# Shaping a minibinder against a Paenibacillus AraC family regulator

The starting design is a 65-residue minibinder with three helices. Its target is an AraC family transcriptional regulator from Paenibacillus, possibly just one domain of it.

Target sequence: MMSDHVQQLPNYRIAYLRKTGPYGLSNYEVMTALKAWAKRNNLLTASTVLLGISLDNPQYVSPKECRYDASIVIDEHFTMNTEDTIEERMLLGGTYFVHCVKHTPEHIQQAWNNMMSMIDHEGLVIDHKPIIERYIGIMNDESYCEICVPIIQ

Starting design: MRRRRMTVKEFLVWFLMVGAGMFGASPEIIRIFLKFLDQLEESGANSEVQRQFRQQLEDRLKELE

This is the structural model for those sequences.
């Protein structure tokens, strides 16, 4: 149970759209905009990986200044066609506690309960790195995503 | 040394805000996140960030209904 949720995430090359402002419902909107861009660039395939990257903890950073990167993983052969708002960077990997959540009310409630229990019960030390939303197989899977919480081993 | 360990409470609000962005804003989902905020308040956690996030959810729910 416990250690089989710990993963080493790889380094990712990403194309991303950054929103600055309070986290929450607006993050969904910026991810939708990123996906529209990715569709125009023929990047949505069976192997697509999307990442939502919450760079700042609102307990330490004013909500108005919190940064969210709505991102798609690109390979090294992809050449960026310049748009004013889409940028490119490397996201370094590392050690994460990963929890898979399906998009149903029941699974969301269960994920909340499990996360609270697992963090406290496992003695995990949460790192000060971004929380990552990871979406793999979005063209072929049921509606679910992975919440990746950075931890210190 | 200036940076201390993040407490579970400090983390959970951030985690909830991420979750709200992941799952969208149907009235049913919004009510679930409001319930999570209630649970945090019952445990003694109450911050300006929590109040602002609750307001965001309540405003969206009012728009949808």
């Amino acid at each position: 149970m416990m250690s089989d949720h710990v993963q080493q995430l790889p380094n990712y090359r990403i194309a991303y759209l950054r929103k600055t402002g309070p986290y929450g419902l607006s993050n969904y909107e910026v991810m939708t905009a990123l996906k529209a861009w990715a569709k125009r660039n023929n990047l949505l395939t069976a192997s697509t990986v999307l990442l939502g990257i919450s760079l700042d903890n609102p307990q330490y950073v004013s909500p108005k200044e919190c940064r969210y990167d709505a991102s798609i993983v690109i390979d090294e052969h992809f050449t960026m066609n310049t748009e004013d708002t889409i940028e490119e960077r490397m996201l370094l990997g590392g050690t994460y506690f990963v929890h898979c959540v399906k998009h149903t009310p029941e699974h969301i409630q269960q994920a909340w309960n499990n996360m609270m229990s697992m963090i406290d019960h496992e003695g995990l030390v949460i790192d000060h790195k971004p929380i990552i939303e990871r979406y793999i197989g979005i063209m072929n899977d049921e509606s679910y995503c992975e919440i990746c919480v950075p931890i210190i081993q | 040394m200036r940076r201390r360990r993040m407490t579970v409470k400090e983390f959970l609000v951030w985690f909830l805000m991420v979750g709200a962005g992941m799952f969208g804003a149907s009235p049913e989902i919004i009510r679930i996140f409001l319930k999570f905020l209630d649970q945090l308040e019952e445990s003694g956690a109450n911050s300006e960030v929590q109040r602002q996030f609750r307001q965001q959810l309540e405003d969206r729910l009012k728009e949808l209904e």

Binder helix 1 lies across the target, with Phe11 against target Ile119 and Ile126, Trp14 among target Tyr23, Pro58 and Ile131, and Phe15 against target Trp112. Helix 2 covers target Pro105, Ile108 and Trp112, while helix 3 reaches target Leu25 and Glu29.

All structures and binding outcomes here come from computation rather than measurement. Each step makes replacements in the binder and is compared with the incumbent, the best design so far. Because replacements come in pairs, their individual effects remain uncertain.

## The amino terminus and helix 1

Step 1 makes R2P and R5P in the opening loop. Arg2 has no lasting target contact, and Arg5 rests against target Val125. The pair is predicted to be beneficial, and this design becomes the incumbent. Pro2 stays free, while Pro5 only grazes target Val125 and His128. These contacts do not explain the gain; the prolines may stiffen a flexible tail.

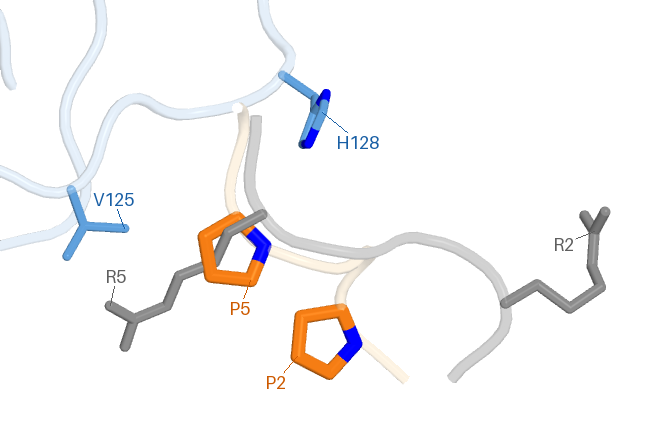
R2P and R5P with target Val125 and His128, showing old side chains in gray, new ones in orange and target residues in blue. Each close-up shows one of several predicted models, with close polar atoms joined by dashes; the text goes by what most predictions agree on, which may be fewer bonds.

Step 2 combines E10D and G21A in helix 1. Glu10 touches target Gln59 and hydrogen-bonds to target Tyr60, while Gly21 skims target Gly24, Asn27 and Tyr28. Computed binding goes down, so the incumbent stays. Ala21 meets target Asn27 and Tyr28, but Asp10 loses Tyr60, probably because it is too short.

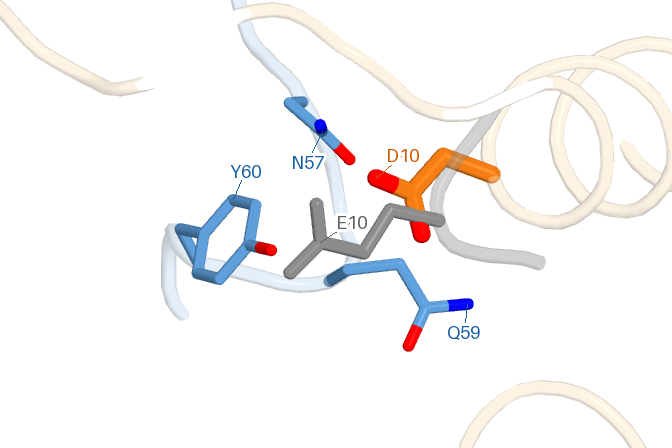
E10D with target Asn57, Gln59 and Tyr60.

Step 3 tries M17L and S47T. Met17 lies against target Tyr23 and Pro58, and the loop residue Ser47 brushes target Gln59. The change is predicted to be neutral and is not kept. Leu17 retains only Pro58, and Thr47 makes no lasting contact. New hydrogen bonds from the binder's opening loop may offset the losses.

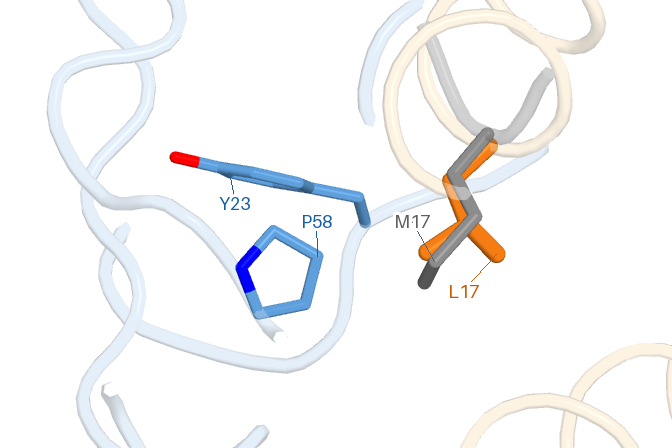
M17L with target Tyr23 and Pro58.

Step 4 pairs E10V with F23M. Glu10 holds target Gln59 and Tyr60; Phe23, just past helix 1, sits among target Val101, His103, Ile108 and Cys145. The result is expected to be a weaker binder and is discarded. Val10 cannot hydrogen-bond to Tyr60, and Met23 loses Val101 and Cys145, suggesting that a flexible chain fills this pocket less well than a ring.

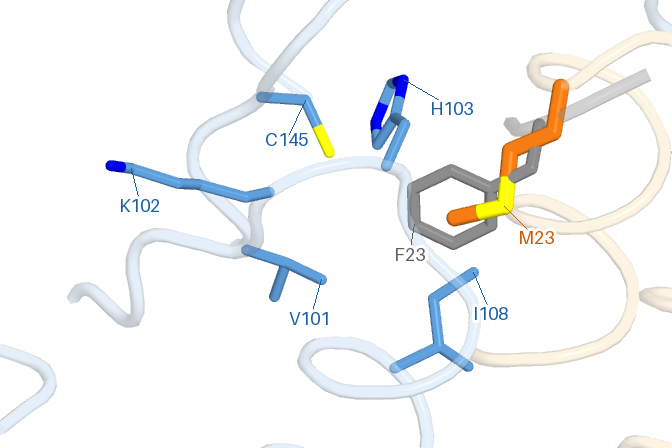
F23M with target Val101, His103, Ile108 and Cys145.

Step 5 introduces E10Q and V13E, replacing the partner of target Tyr60 and a valine that just reaches target Gln59. The pair is predicted to destabilize the complex and is dropped. Glu13 gains a hydrogen bond to Gln59, but Gln10 loses Tyr60. Glutamine matches glutamate in length, so charge may matter here as well as reach.

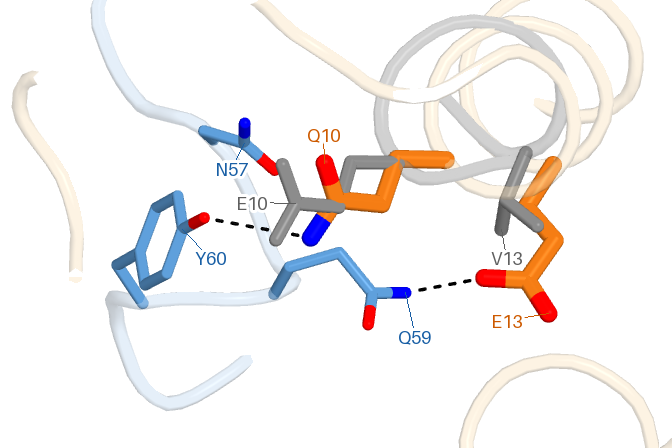
E10Q and V13E with target Asn57, Gln59 and Tyr60.

## The end of helix 1 and its surroundings

Step 6 makes M22F and Q56N. Met22 contacts target Glu133, Cys145 and Ile147, while Gln56, in helix 3, hydrogen-bonds to the backbone of target Tyr23 and Leu25. These replacements are predicted to be deleterious, leaving the incumbent in place. Phe22 keeps only Glu133, and Asn56 loses hold of the target. The ring is probably too bulky, and asparagine too short.

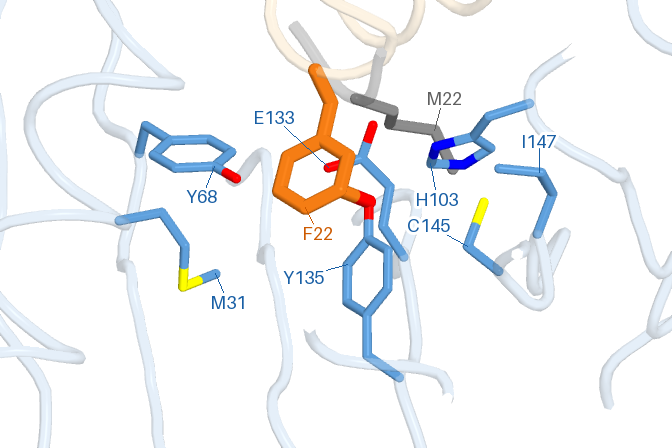
M22F with target Glu133, Tyr135, Cys145 and Ile147.

Step 7 tests F23W and Q56M, altering the ring beside target Val101 and Cys145 and the amide bonded to the target backbone. Computed binding falls, and neither is retained. Trp23 hydrogen-bonds to target His103 but loses Cys145, while Met56 merely brushes target Tyr23. The added bond apparently cannot repay a poorer fit and the missing amide.

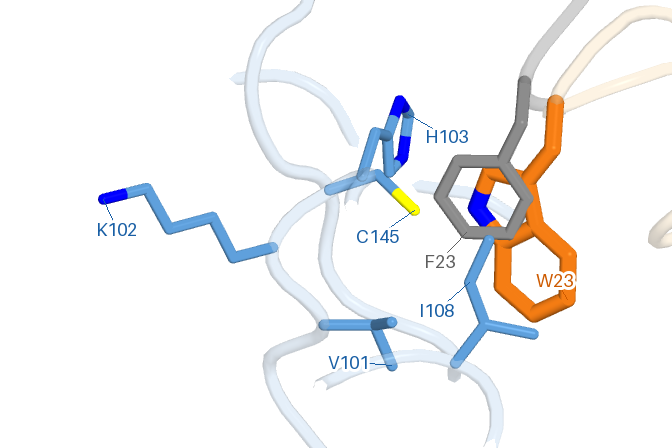
F23W with target Val101, His103, Ile108 and Cys145.

Step 8 brings together L12K and M22V. Leu12 lies on target Trp112 and Met116, and Met22 on target Glu133, Cys145 and Ile147. The combination is predicted to be damaging and is set aside. Lys12 forms a salt bridge with target Asp120 but leaves Trp112; Val22 trades target Ile147 for Tyr135. An exposed salt bridge may be poor compensation for hydrophobic contact.

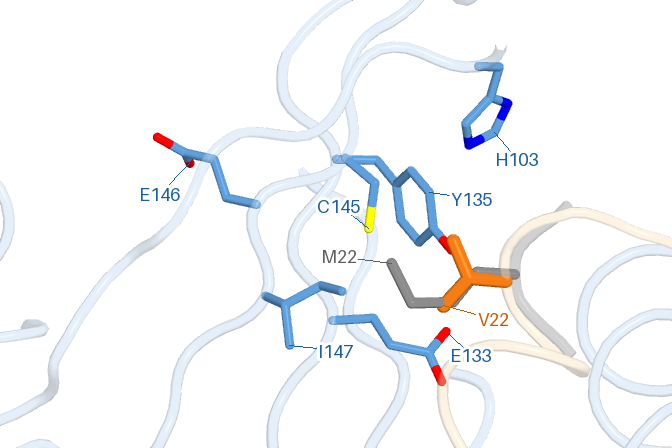
M22V with target Glu133, Tyr135, Cys145 and Ile147.

Step 9 combines G19L with M22V. Gly19 has no lasting target contact, and Met22 still reaches target Glu133, Cys145 and Ile147. This pair is predicted to stabilize the complex, giving a new incumbent. Val22 again moves toward target Tyr135, and Leu19 takes over the contact with Ile147. Leucine probably fills vacated space and favors the helix more than glycine does. Binder Glu10 loses target Tyr60 here, so that bond is not indispensable.

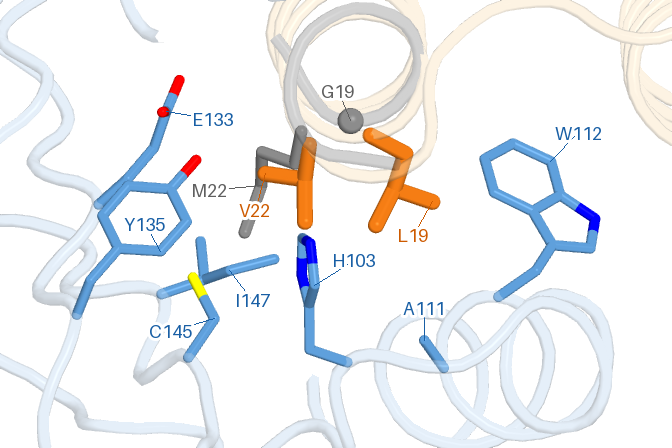
G19L and M22V with target Glu133, Tyr135, Cys145 and Ile147.

## The surfaces around target Leu25 and Ile108

Step 10 makes A20L and R60H. Ala20 sits against target Gly24 and Leu25; Arg60, in helix 3, touches Leu25 and forms a salt bridge with target Glu29. The variant is expected to bind more weakly, so the incumbent holds. Both new residues contact Leu25, but Gly24 and the salt bridge are lost. Histidine is short and mostly uncharged, and leucine may crowd this close approach.

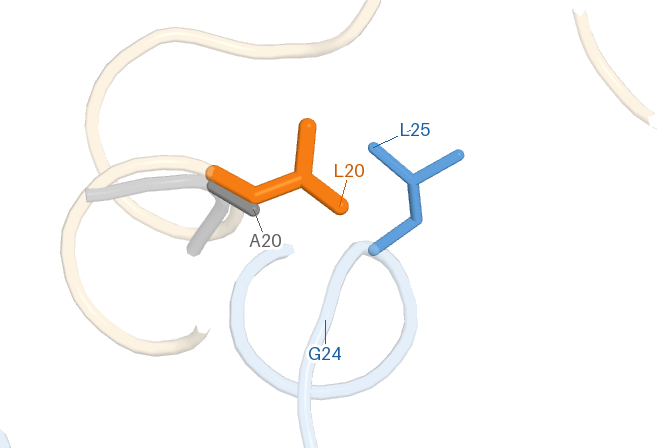
A20L with target Gly24 and Leu25.

Step 11 tries F23L and F36M. Phe23 now touches target Val101, Thr104 and Ile108, while Phe36, in helix 2, covers target Ile108, Gln109 and Trp112. The pair is predicted to be deleterious and is not adopted. Met36 keeps the same neighbors, whereas Leu23 contacts target His103 and Ile108 but leaves Val101 and Thr104. Losing the broad aromatic surfaces is a plausible cause.

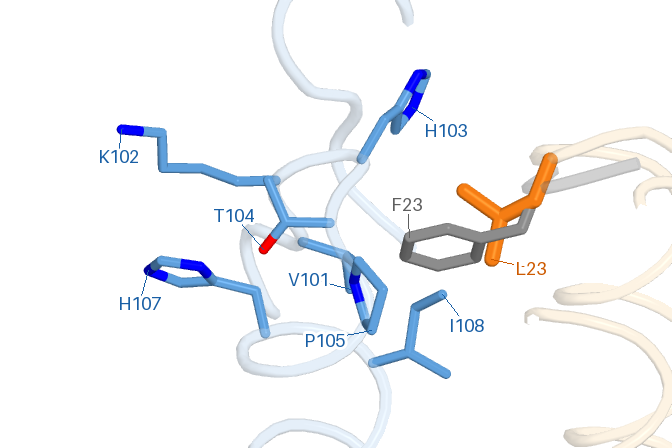
F23L with target Val101, His103, Thr104 and Ile108.

Step 12 pairs I32S with Q56L. Ile32 rests against target Ile108, and Gln56 bonds to the backbone of target Tyr23 and Leu25. Computed binding drops, and the incumbent remains. Ser32 only skims target Pro105. Leu56 touches Leu25 without hydrogen bonding, and binder Arg60 loses its salt bridge. Each replacement seems to offer the opposite polarity to what its site prefers.

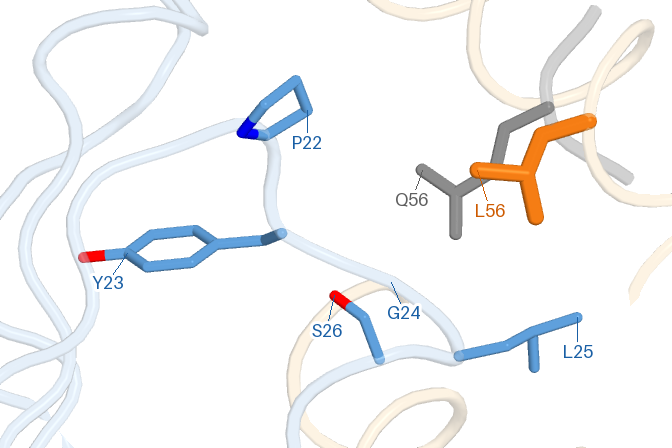
Q56L with target Tyr23, Gly24 and Leu25.

Step 13 combines A20W and F23L, changing the alanine beside target Gly24 and Leu25 and the ring beside target Val101, Thr104 and Ile108. The complex is predicted to be destabilized, and both are discarded. Trp20 keeps alanine's partners, and Leu23 again loses Val101 and Thr104. Binder Phe11 and Phe15 also lose hydrophobic contacts, hinting that helix 1 is displaced.

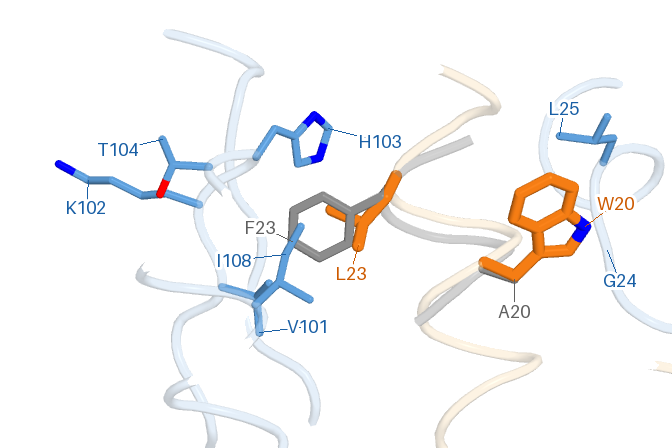
A20W and F23L with target Gly24, Leu25, Val101, His103 and Ile108.

## The central hydrophobic face and its margins

Step 14 makes L12M and V18I. Leu12 contacts target Trp112 and Met116, and Val18 contacts target Ile131, Glu133 and Ile147. The pair is predicted to be advantageous and joins the incumbent. Met12 keeps leucine's partners and adds target Met115, while Ile18 gives up Ile147. Methionine's long, flexible chain may follow this hydrophobic surface more closely.

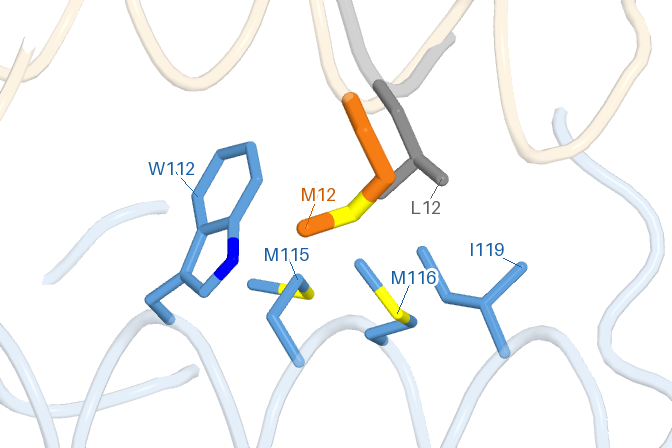
L12M with target Trp112, Met115 and Met116.

Step 15 introduces V22A and V49G. Val22 touches target Glu133, Tyr135 and Cys145, while Val49, in helix 3, touches target Pro58 and Gln59. Computed binding goes up, and both are carried forward. The backbone of Ala22 hydrogen-bonds to Tyr135, and Gly49 just grazes target Pro63. Smaller side chains may let the binder settle closer; binder Met6 also gains a backbone hydrogen bond with target Ile126.

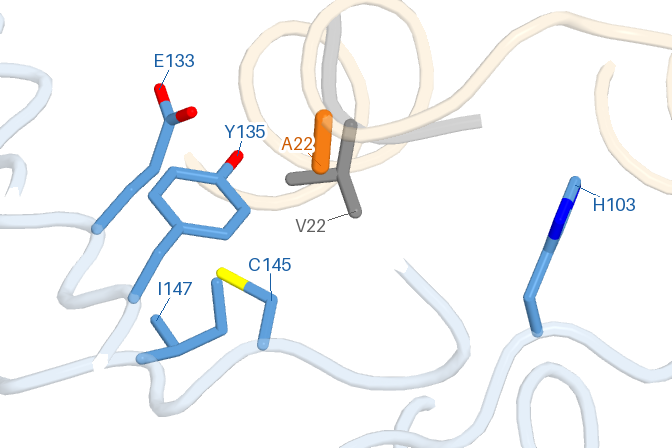
V22A with target Glu133, Tyr135 and Cys145.

Step 16 tests M1N and F36W. Met1 now lies against target His128, and Phe36 against target Ile108, Gln109 and Trp112. The design is expected to be a weaker binder, so the incumbent stands. Trp36 finds no new partners, Asn1 loses His128, and the opening loop sheds contacts with target Tyr60 and Val125. A loosened tail may explain the loss, though the larger ring could contribute.

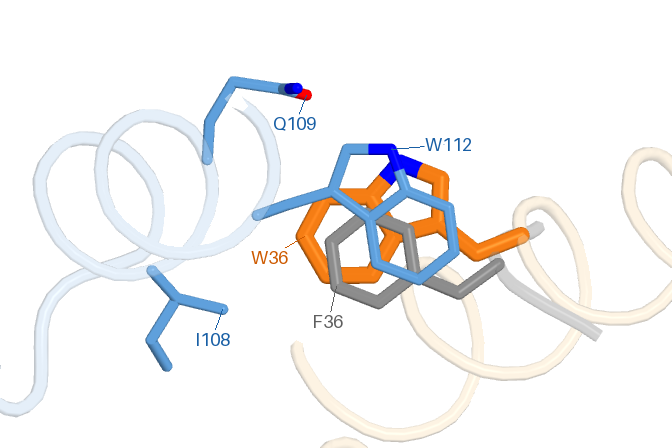
F36W with target Ile108, Gln109 and Trp112.

## What the target asks of a binder

The best design comes from step 15 and carries R2P, R5P, L12M, V18I, G19L, M22A and V49G. It is predicted to bind far better than the start, with a confidently modelled interface.

Final design: MPRRPMTVKEFMVWFLMILAGAFGASPEIIRIFLKFLDQLEESGANSEGQRQFRQQLEDRLKELE

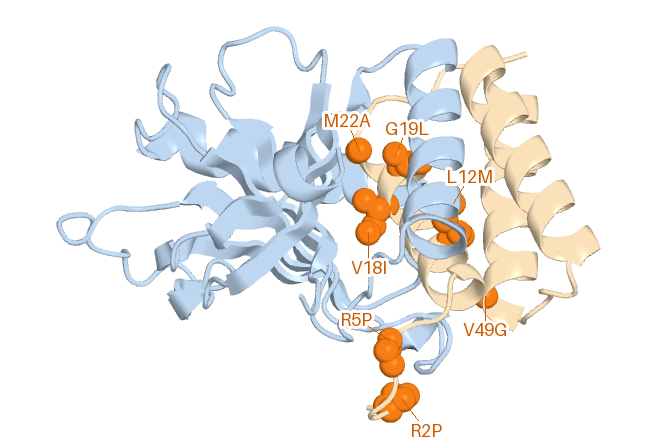
The whole final complex, with the target in pale blue, the binder in pale orange and side chains that differ from the start as orange spheres.

The predictions favor a hydrophobic helix 1 spanning target Trp112, Met115, Ile119, Ile131 and Ile147. Binder Phe11, Trp14 and Phe15 make extensive contacts, although they are never varied. Around them, the favored combination has methionine at 12, isoleucine at 18, leucine at 19 and small residues at 20 and 22. Phenylalanine is preferred at 23 and 36, with a hydrophobic residue at 32.

At the edges, the predictions favor polar groups with enough reach: binder Glu10 for target Tyr60, Gln56 for the backbone of target Tyr23 and Leu25, and Arg60 for target Glu29. A proline-containing tail lying along target His128 also fares well.

They argue against bulk at binder positions 20 and 22, charge at 12, substitutes for Phe23, and shorter or nonpolar residues at 10 and 56. Since every replacement is tested with a partner, these preferences remain inferences.